A minibinder against a Leptospira cytochrome c domain-containing protein

The starting design was a 68-residue minibinder that laid its first strand along an edge of the target and rested its first helix on the adjoining surface. The target was a cytochrome c domain-containing protein from Leptospira, possibly a single domain of it. All structures and binding effects described here were predicted by computer, and none was measured.

Target sequence: MKKIFSTISIFTFAITLFANCSKNDGNSRVERGKKLVTVAGCSDCHTAKTMTPQGPVPDVSKFLAGYLETNPLPDYKSYKNSPWLLFTGDLTAVVGPWGVSFAKNLTPDPETGIGGWTEEMFIQTVRTQKRLGVGRPILPPMNGIFIGNMNPLSDEELKDIFAYLKSLKPVRNRVPEPILN

Starting binder sequence: RRYALLIPQRPDISQREQGRHMLQAFRVFMALASTGKPETPAELRRLMRPRLDPDVQFDVILEKDVGQ

Modelled complex:
Amino acid sequence: MKKIFSTISIFTFAITLFANCSKNDGNSRVERGKKLVTVAGCSDCHTAKTMTPQGPVPDVSKFLAGYLETNPLPDYKSYKNSPWLLFTGDLTAVVGPWGVSFAKNLTPDPETGIGGWTEEMFIQTVRTQKRLGVGRPILPPMNGIFIGNMNPLSDEELKDIFAYLKSLKPVRNRVPEPILN
Amino acid sequence: RRYALLIPQRPDISQREQGRHMLQAFRVFMALASTGKPETPAELRRLMRPRLDPDVQFDVILEKDVGQ
Repeated sequence: MKKIFSTISIFTFAITLFANCSKNDGNSRVERGKKLVTVAGCSDCHTAKTMTPQGPVPDVSKFLAGYLETNPLPDYKSYKNSPWLLFTGDLTAVVGPWGVSFAKNLTPDPETGIGGWTEEMFIQTVRTQKRLGVGRPILPPMNGIFIGNMNPLSDEELKDIFAYLKSLKPVRNRVPEPILN
Repeated sequence: RRYALLIPQRPDISQREQGRHMLQAFRVFMALASTGKPETPAELRRLMRPRLDPDVQFDVILEKDVGQ
């Protein structure tokens, strides 16, 4: 009784521990990250749309790939000194006092997306509002979104978001550099 | 119909609140503009207003009117 009973208990305990470990690893992070990205609405600005007579329709093949390089530039000169920020109709570009900023490619494409980023670089971009934590300050609207909506997230939640972004299909799309006044 | 969304810079509120306002405006704008139902900027503004917190400021114009 004693040895057989103890062996069964150890086996059951090991199975339970193994299941809990998988809940806190790769796939669990991706699923939590997907929920966070969906709720945060990153796709509203980072996914190109096809403009149809019924309105903008997200282009699924460009999911989170940012501003399409082939899109026309917005007419930004009339807003140079405006207190308004102007967002293009597909939301992938914004015009303000600084000039024009473009929604970045968040897919894991190595050259044009975040494929070369580390987890720490992503977290520091959010926490410092500087590209890669040390670079150029993040332009509006993303600097405000980082402060308002992403900075309250825990490091674990930011890791979840990053894991989800790295799990996406890479989309090669070179987003233009900001136009600075 | 191609719209453009206008959001004011709000130095009178915290950066956290500015981020929250922008995200509300983005979500509501894209959801309504994607239906094809609003035919004018005024109609789109009217549909957006009750879906946003009262202190969220925004405007909508036709994309063709940008720069005029």

Binder residues Y3, L5 and I7 made backbone hydrogen bonds with target G89, F87 and L85. The first helix spanned the target from I147 to P56, while a later helix lay near target Y79. Each variant was compared with the template, meaning the best design up to that point. All mutations were in the binder.

R16M replaced a helix arginine that lay against target G148. The variant was level with the template by the score. Methionine kept the contact, suggesting that the positive charge mattered little.

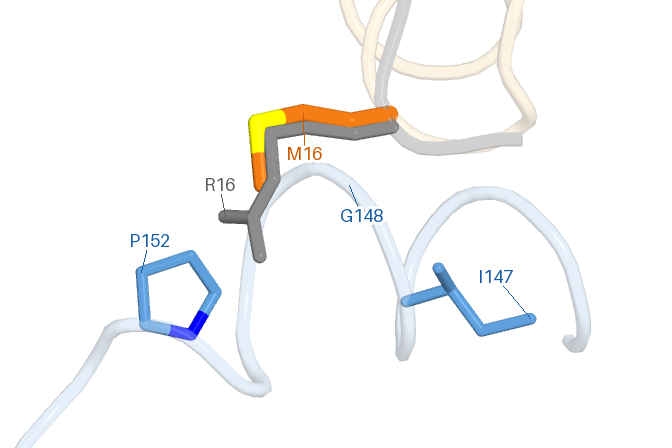
R16M near target I147, G148 and P152, with the old side chain gray, the new one orange and target residues blue. These views use one predicted model apiece and draw its polar contacts as dashes; a bond that most other predictions lack is treated as absent in the text.

L5F enlarged a strand leucine that touched target L91 and bonded through its backbone to F87. By the score, it was inferior. Phenylalanine kept both interactions and added side-chain contact with F87, but binder L23 lost target N149. The ring may have been too bulky to fit without shifting its neighbors.

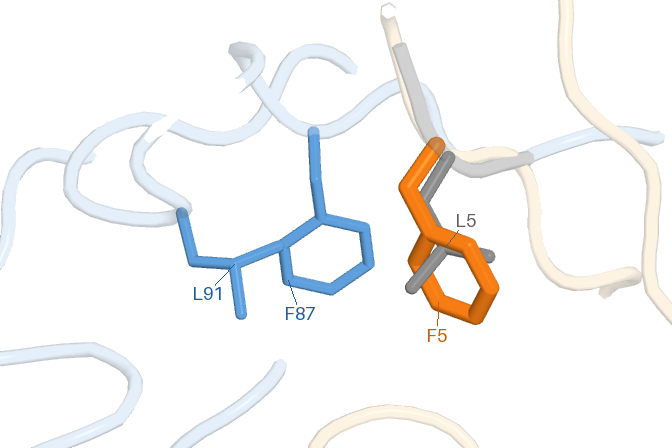
L5F beside target F87 and L91.

L5S put a small polar residue in place of the same leucine next to target L91. This variant was also inferior. Serine held the backbone bond to F87 but no longer reached L91, and the bond from binder Y3 to target G89 disappeared. Together, these substitutions suggested a site suited to a medium-sized hydrophobic side chain.

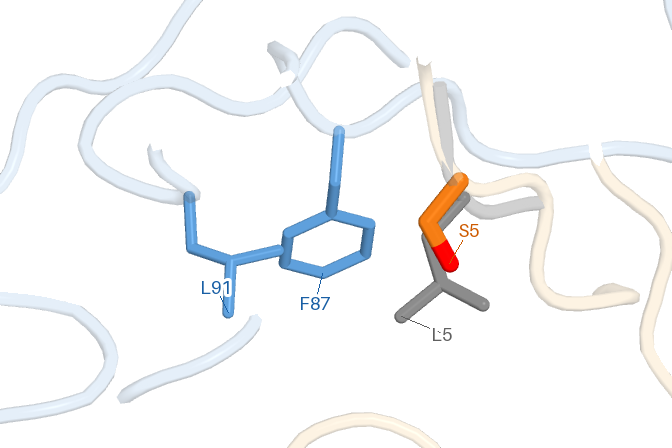
L5S with target F87 and L91.

A4L lengthened a strand alanine that only grazed target L86 and F87. The score was essentially unchanged. Leucine reached target P74, L86 and T88, but binder Y3 and E63 lost their hydrogen bonds to G89, and binder V66 lost L86. The gains and losses may have cancelled.

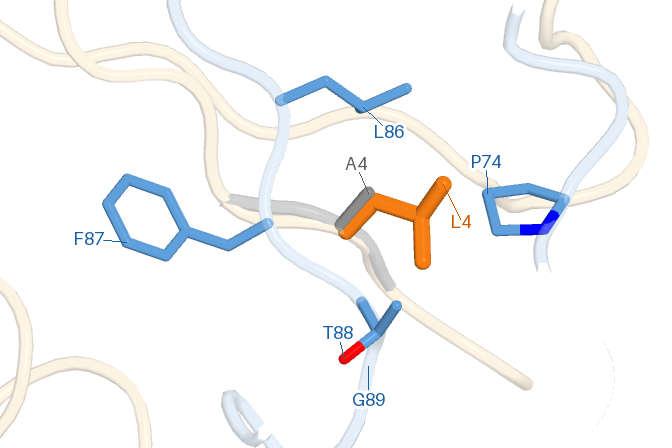
A4L among target P74, L86, F87, T88 and G89.

L6F altered the strand leucine nestled among target Y79, W84 and L86. The result was inferior to the template. Phenylalanine touched the same residues, while the Y3 bond to target G89 was lost. A rigid ring probably fitted this hydrophobic cluster less comfortably than leucine.

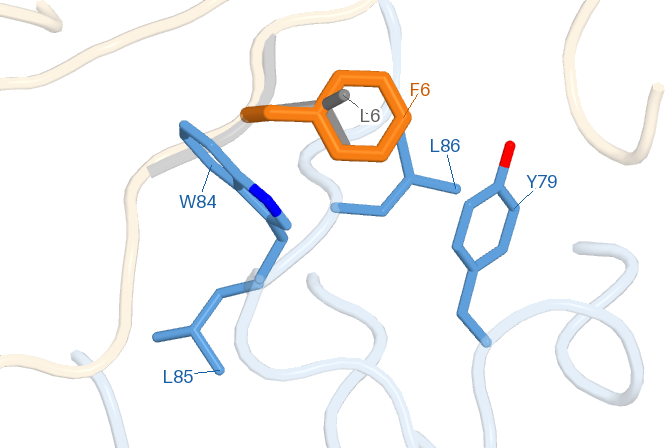
L6F beside target Y79, W84, L85 and L86.

R1L changed the binder's first residue, which had only a glancing contact with target P53. The two designs scored about equally. Leucine merely brushed target M51, as might be expected at a peripheral position. Binder L23 lost target N149 here too, so that loss alone was unlikely to explain the L5F result.

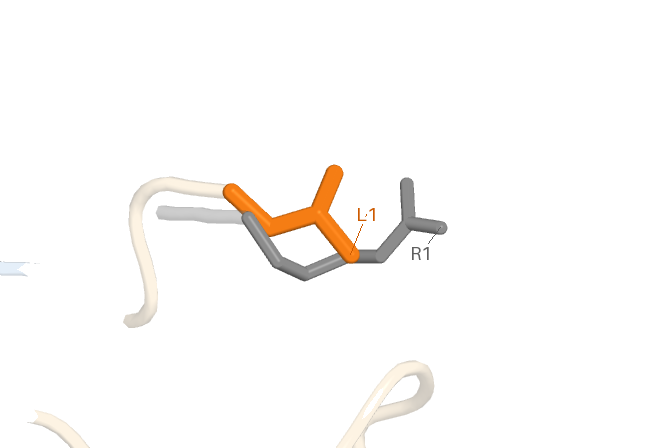
R1L, with no target residue close enough to be drawn.

F29W enlarged a helix phenylalanine resting on target G89 and L91. It proved neither superior nor inferior. Tryptophan kept L91 and hydrogen-bonded to the G89 backbone, while binder M30 traded target P56 and D90 for D44. That rearrangement may have offset the new bond.

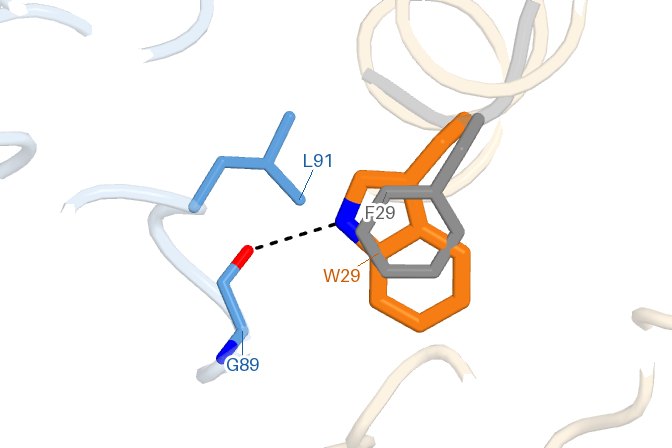
F29W next to target G89 and L91.

L6I substituted an isomer for the leucine touching target Y79, W84 and L86. The score placed it far below the template. Isoleucine retained only W84, and binder D59 lost its own contact with that tryptophan. Branching closer to the backbone apparently left the side chain the wrong shape to span the cluster.

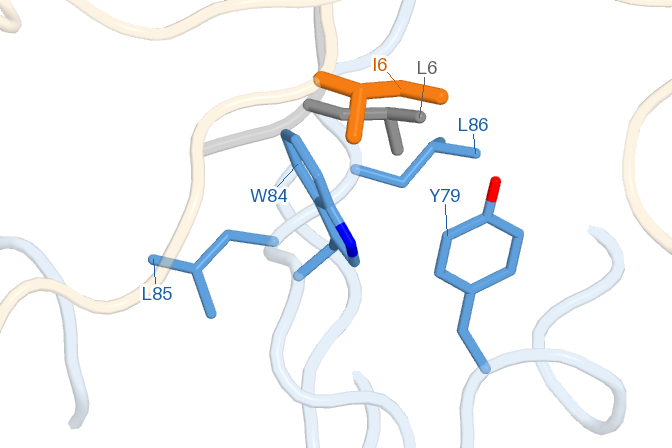
L6I with target Y79, W84, L85 and L86.

L6Y brought tyrosine to the same site among target Y79, W84 and L86. It, too, was far inferior. Tyrosine kept those contacts and added a hydrogen bond to Y79, so the contacts alone did not explain the drop. Ring bulk and a partly buried hydroxyl were possible costs, and all the substitutions here pointed to a preference for leucine's shape.

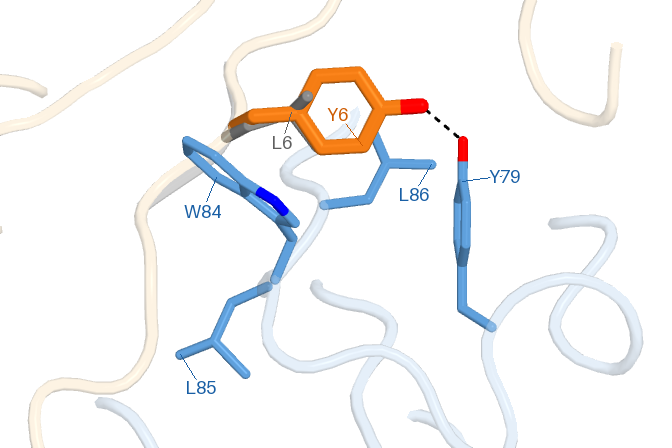
L6Y near target Y79, W84, L85 and L86.

V66A trimmed a valine in the later helix that touched target Y79 and L86. This variant was superior by the score and became the template. Alanine contacted target Y76 and L86, and its backbone formed a hydrogen bond with S78. The smaller residue, which also favors helices, may have let this segment settle closer to the target loop.

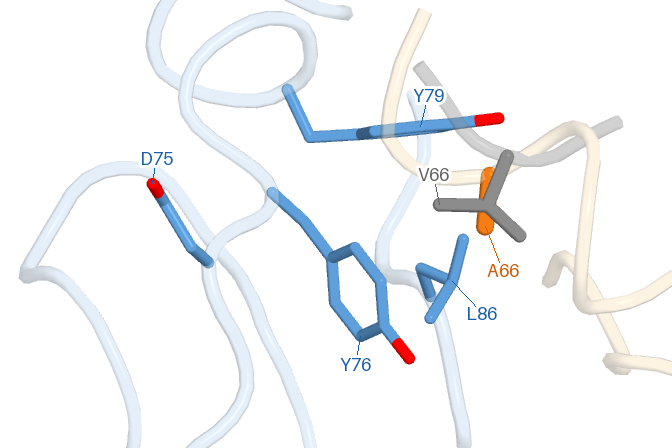
V66A beside target D75, Y76, Y79 and L86.

F26P, added to the V66A template, replaced a phenylalanine in the first helix that touched target C45 and F87. The score found it superior, and both mutations were carried forward. Proline contacted target F87 and L91. Binder L5 gained side-chain contact with F87, while binder M22 and I61 reached target L85 and Y79, respectively. Proline usually disrupts helices, but here removing the large ring, or perhaps bending the helix, seemed to allow a closer fit.

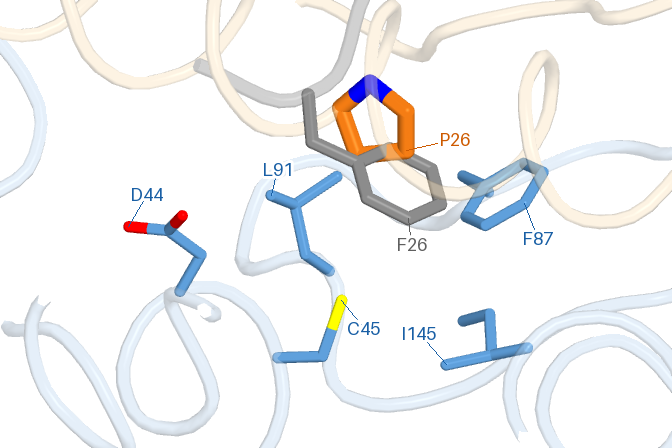
F26P among target D44, C45, F87, L91 and I145.

M30I changed a helix methionine that reached target K49, P56, D90 and L91. The variant was far inferior, and the prediction could not place it reliably on the target. New contacts therefore could not be assessed. Plausibly, a shorter, branched side chain could not follow methionine's flexible path between these residues.

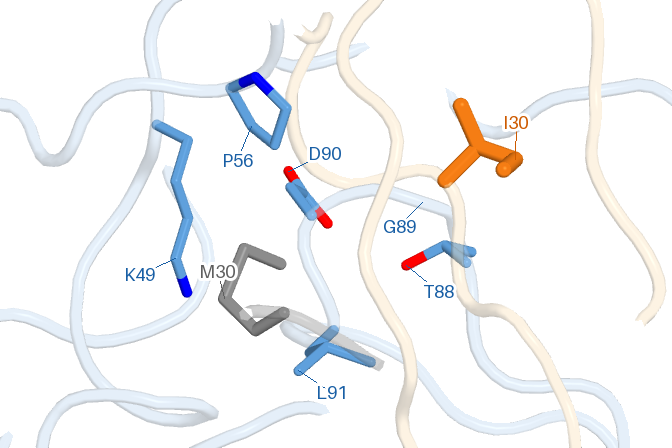
M30I laid onto the earlier design's pose, with target K49, P56, T88, G89, D90 and L91.

A4K introduced a charge at the alanine that lightly brushed target L86, F87 and G89. By the score, the outcome was inferior. Lysine contacted L86, but binder Y3 and F29 lost their interactions with target G89, and binder I61 lost Y79. Since leucine had been tolerated on the earlier template, charge beside this hydrophobic patch was a likelier problem than size alone.

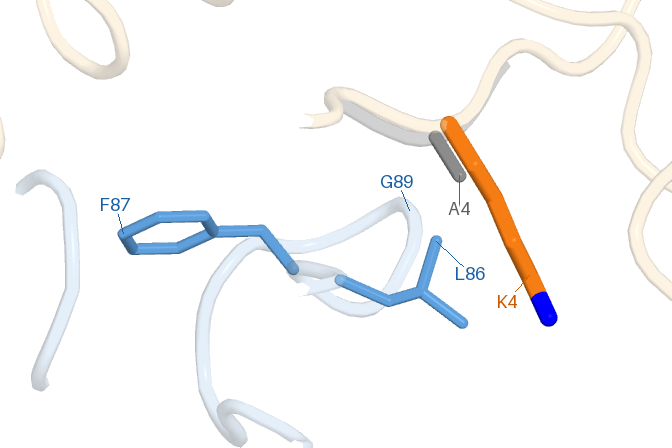
A4K near target L86, F87 and G89.

P8L replaced the strand proline lying against target W84. It scored on a par with the template. Leucine touched both P83 and W84, but neighboring binder Q9 lost a hydrogen bond to target S82 and its side-chain contact with P83. The position seemed to accept either nonpolar residue.

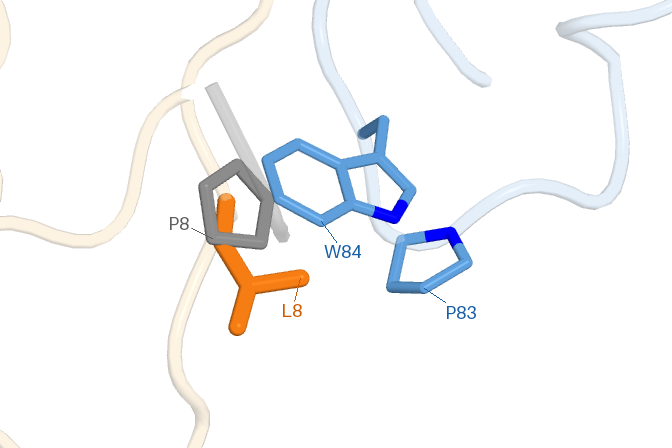
P8L beside target P83 and W84.

I7R swapped a strand isoleucine that touched target F87 and bonded through its backbone to L85. The variant came out inferior. Arginine preserved both interactions, but binder R16, M22 and L23 lost target G148, L85 and N149, respectively. A long, charged side chain probably disturbed the seating of the nearby helix.

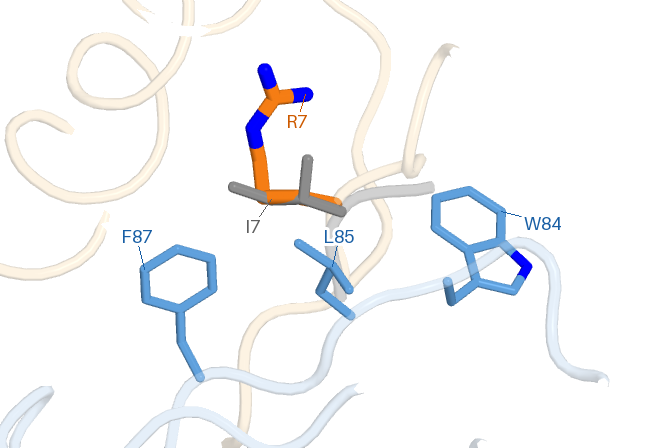
I7R with target W84, L85 and F87.

The best design overall carried F26P and V66A. It was far superior to the start by the score, and its interface was predicted with confidence. In that model, binder R2 and R27 formed salt bridges with target D90 and D44, while A66 kept its bond to S78 and now lay against Y79.

Final binder sequence: RRYALLIPQRPDISQREQGRHMLQAPRVFMALASTGKPETPAELRRLMRPRLDPDVQFDVILEKDAGQ

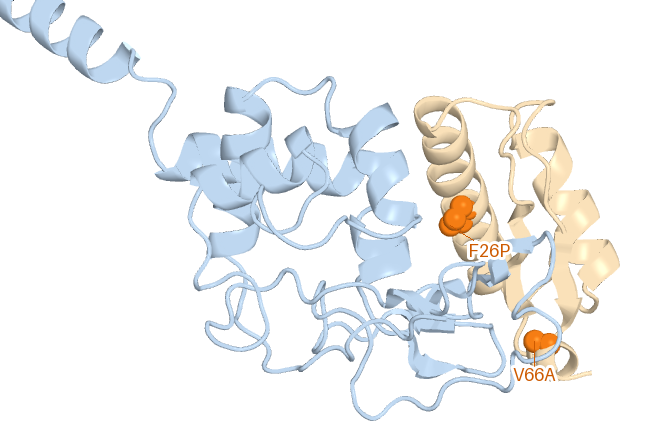
The final complex, with the target pale blue, the binder pale orange and the side chains that differ from the start shown as orange spheres.

The predictions favored a binder whose strand paired with target L85, F87 and G89 and presented well-fitted aliphatic side chains: leucine at binder positions 5 and 6 and isoleucine at 7. Position 6, facing target Y79, W84 and L86, was especially sensitive to shape. In the helices, they favored methionine at 30, reaching between target P56 and L91, and compact residues at 26 and 66, namely proline and alanine. Positions 1, 8, 16 and 29 tolerated the substitutions tried. The changes predicted to be worth avoiding were aromatic rings at 5 or 6, serine at 5, isoleucine at 6 or 30, and positive charge at 4 or 7. Added contacts or hydrogen bonds did not by themselves improve predicted binding, and both gains came from making a side chain smaller.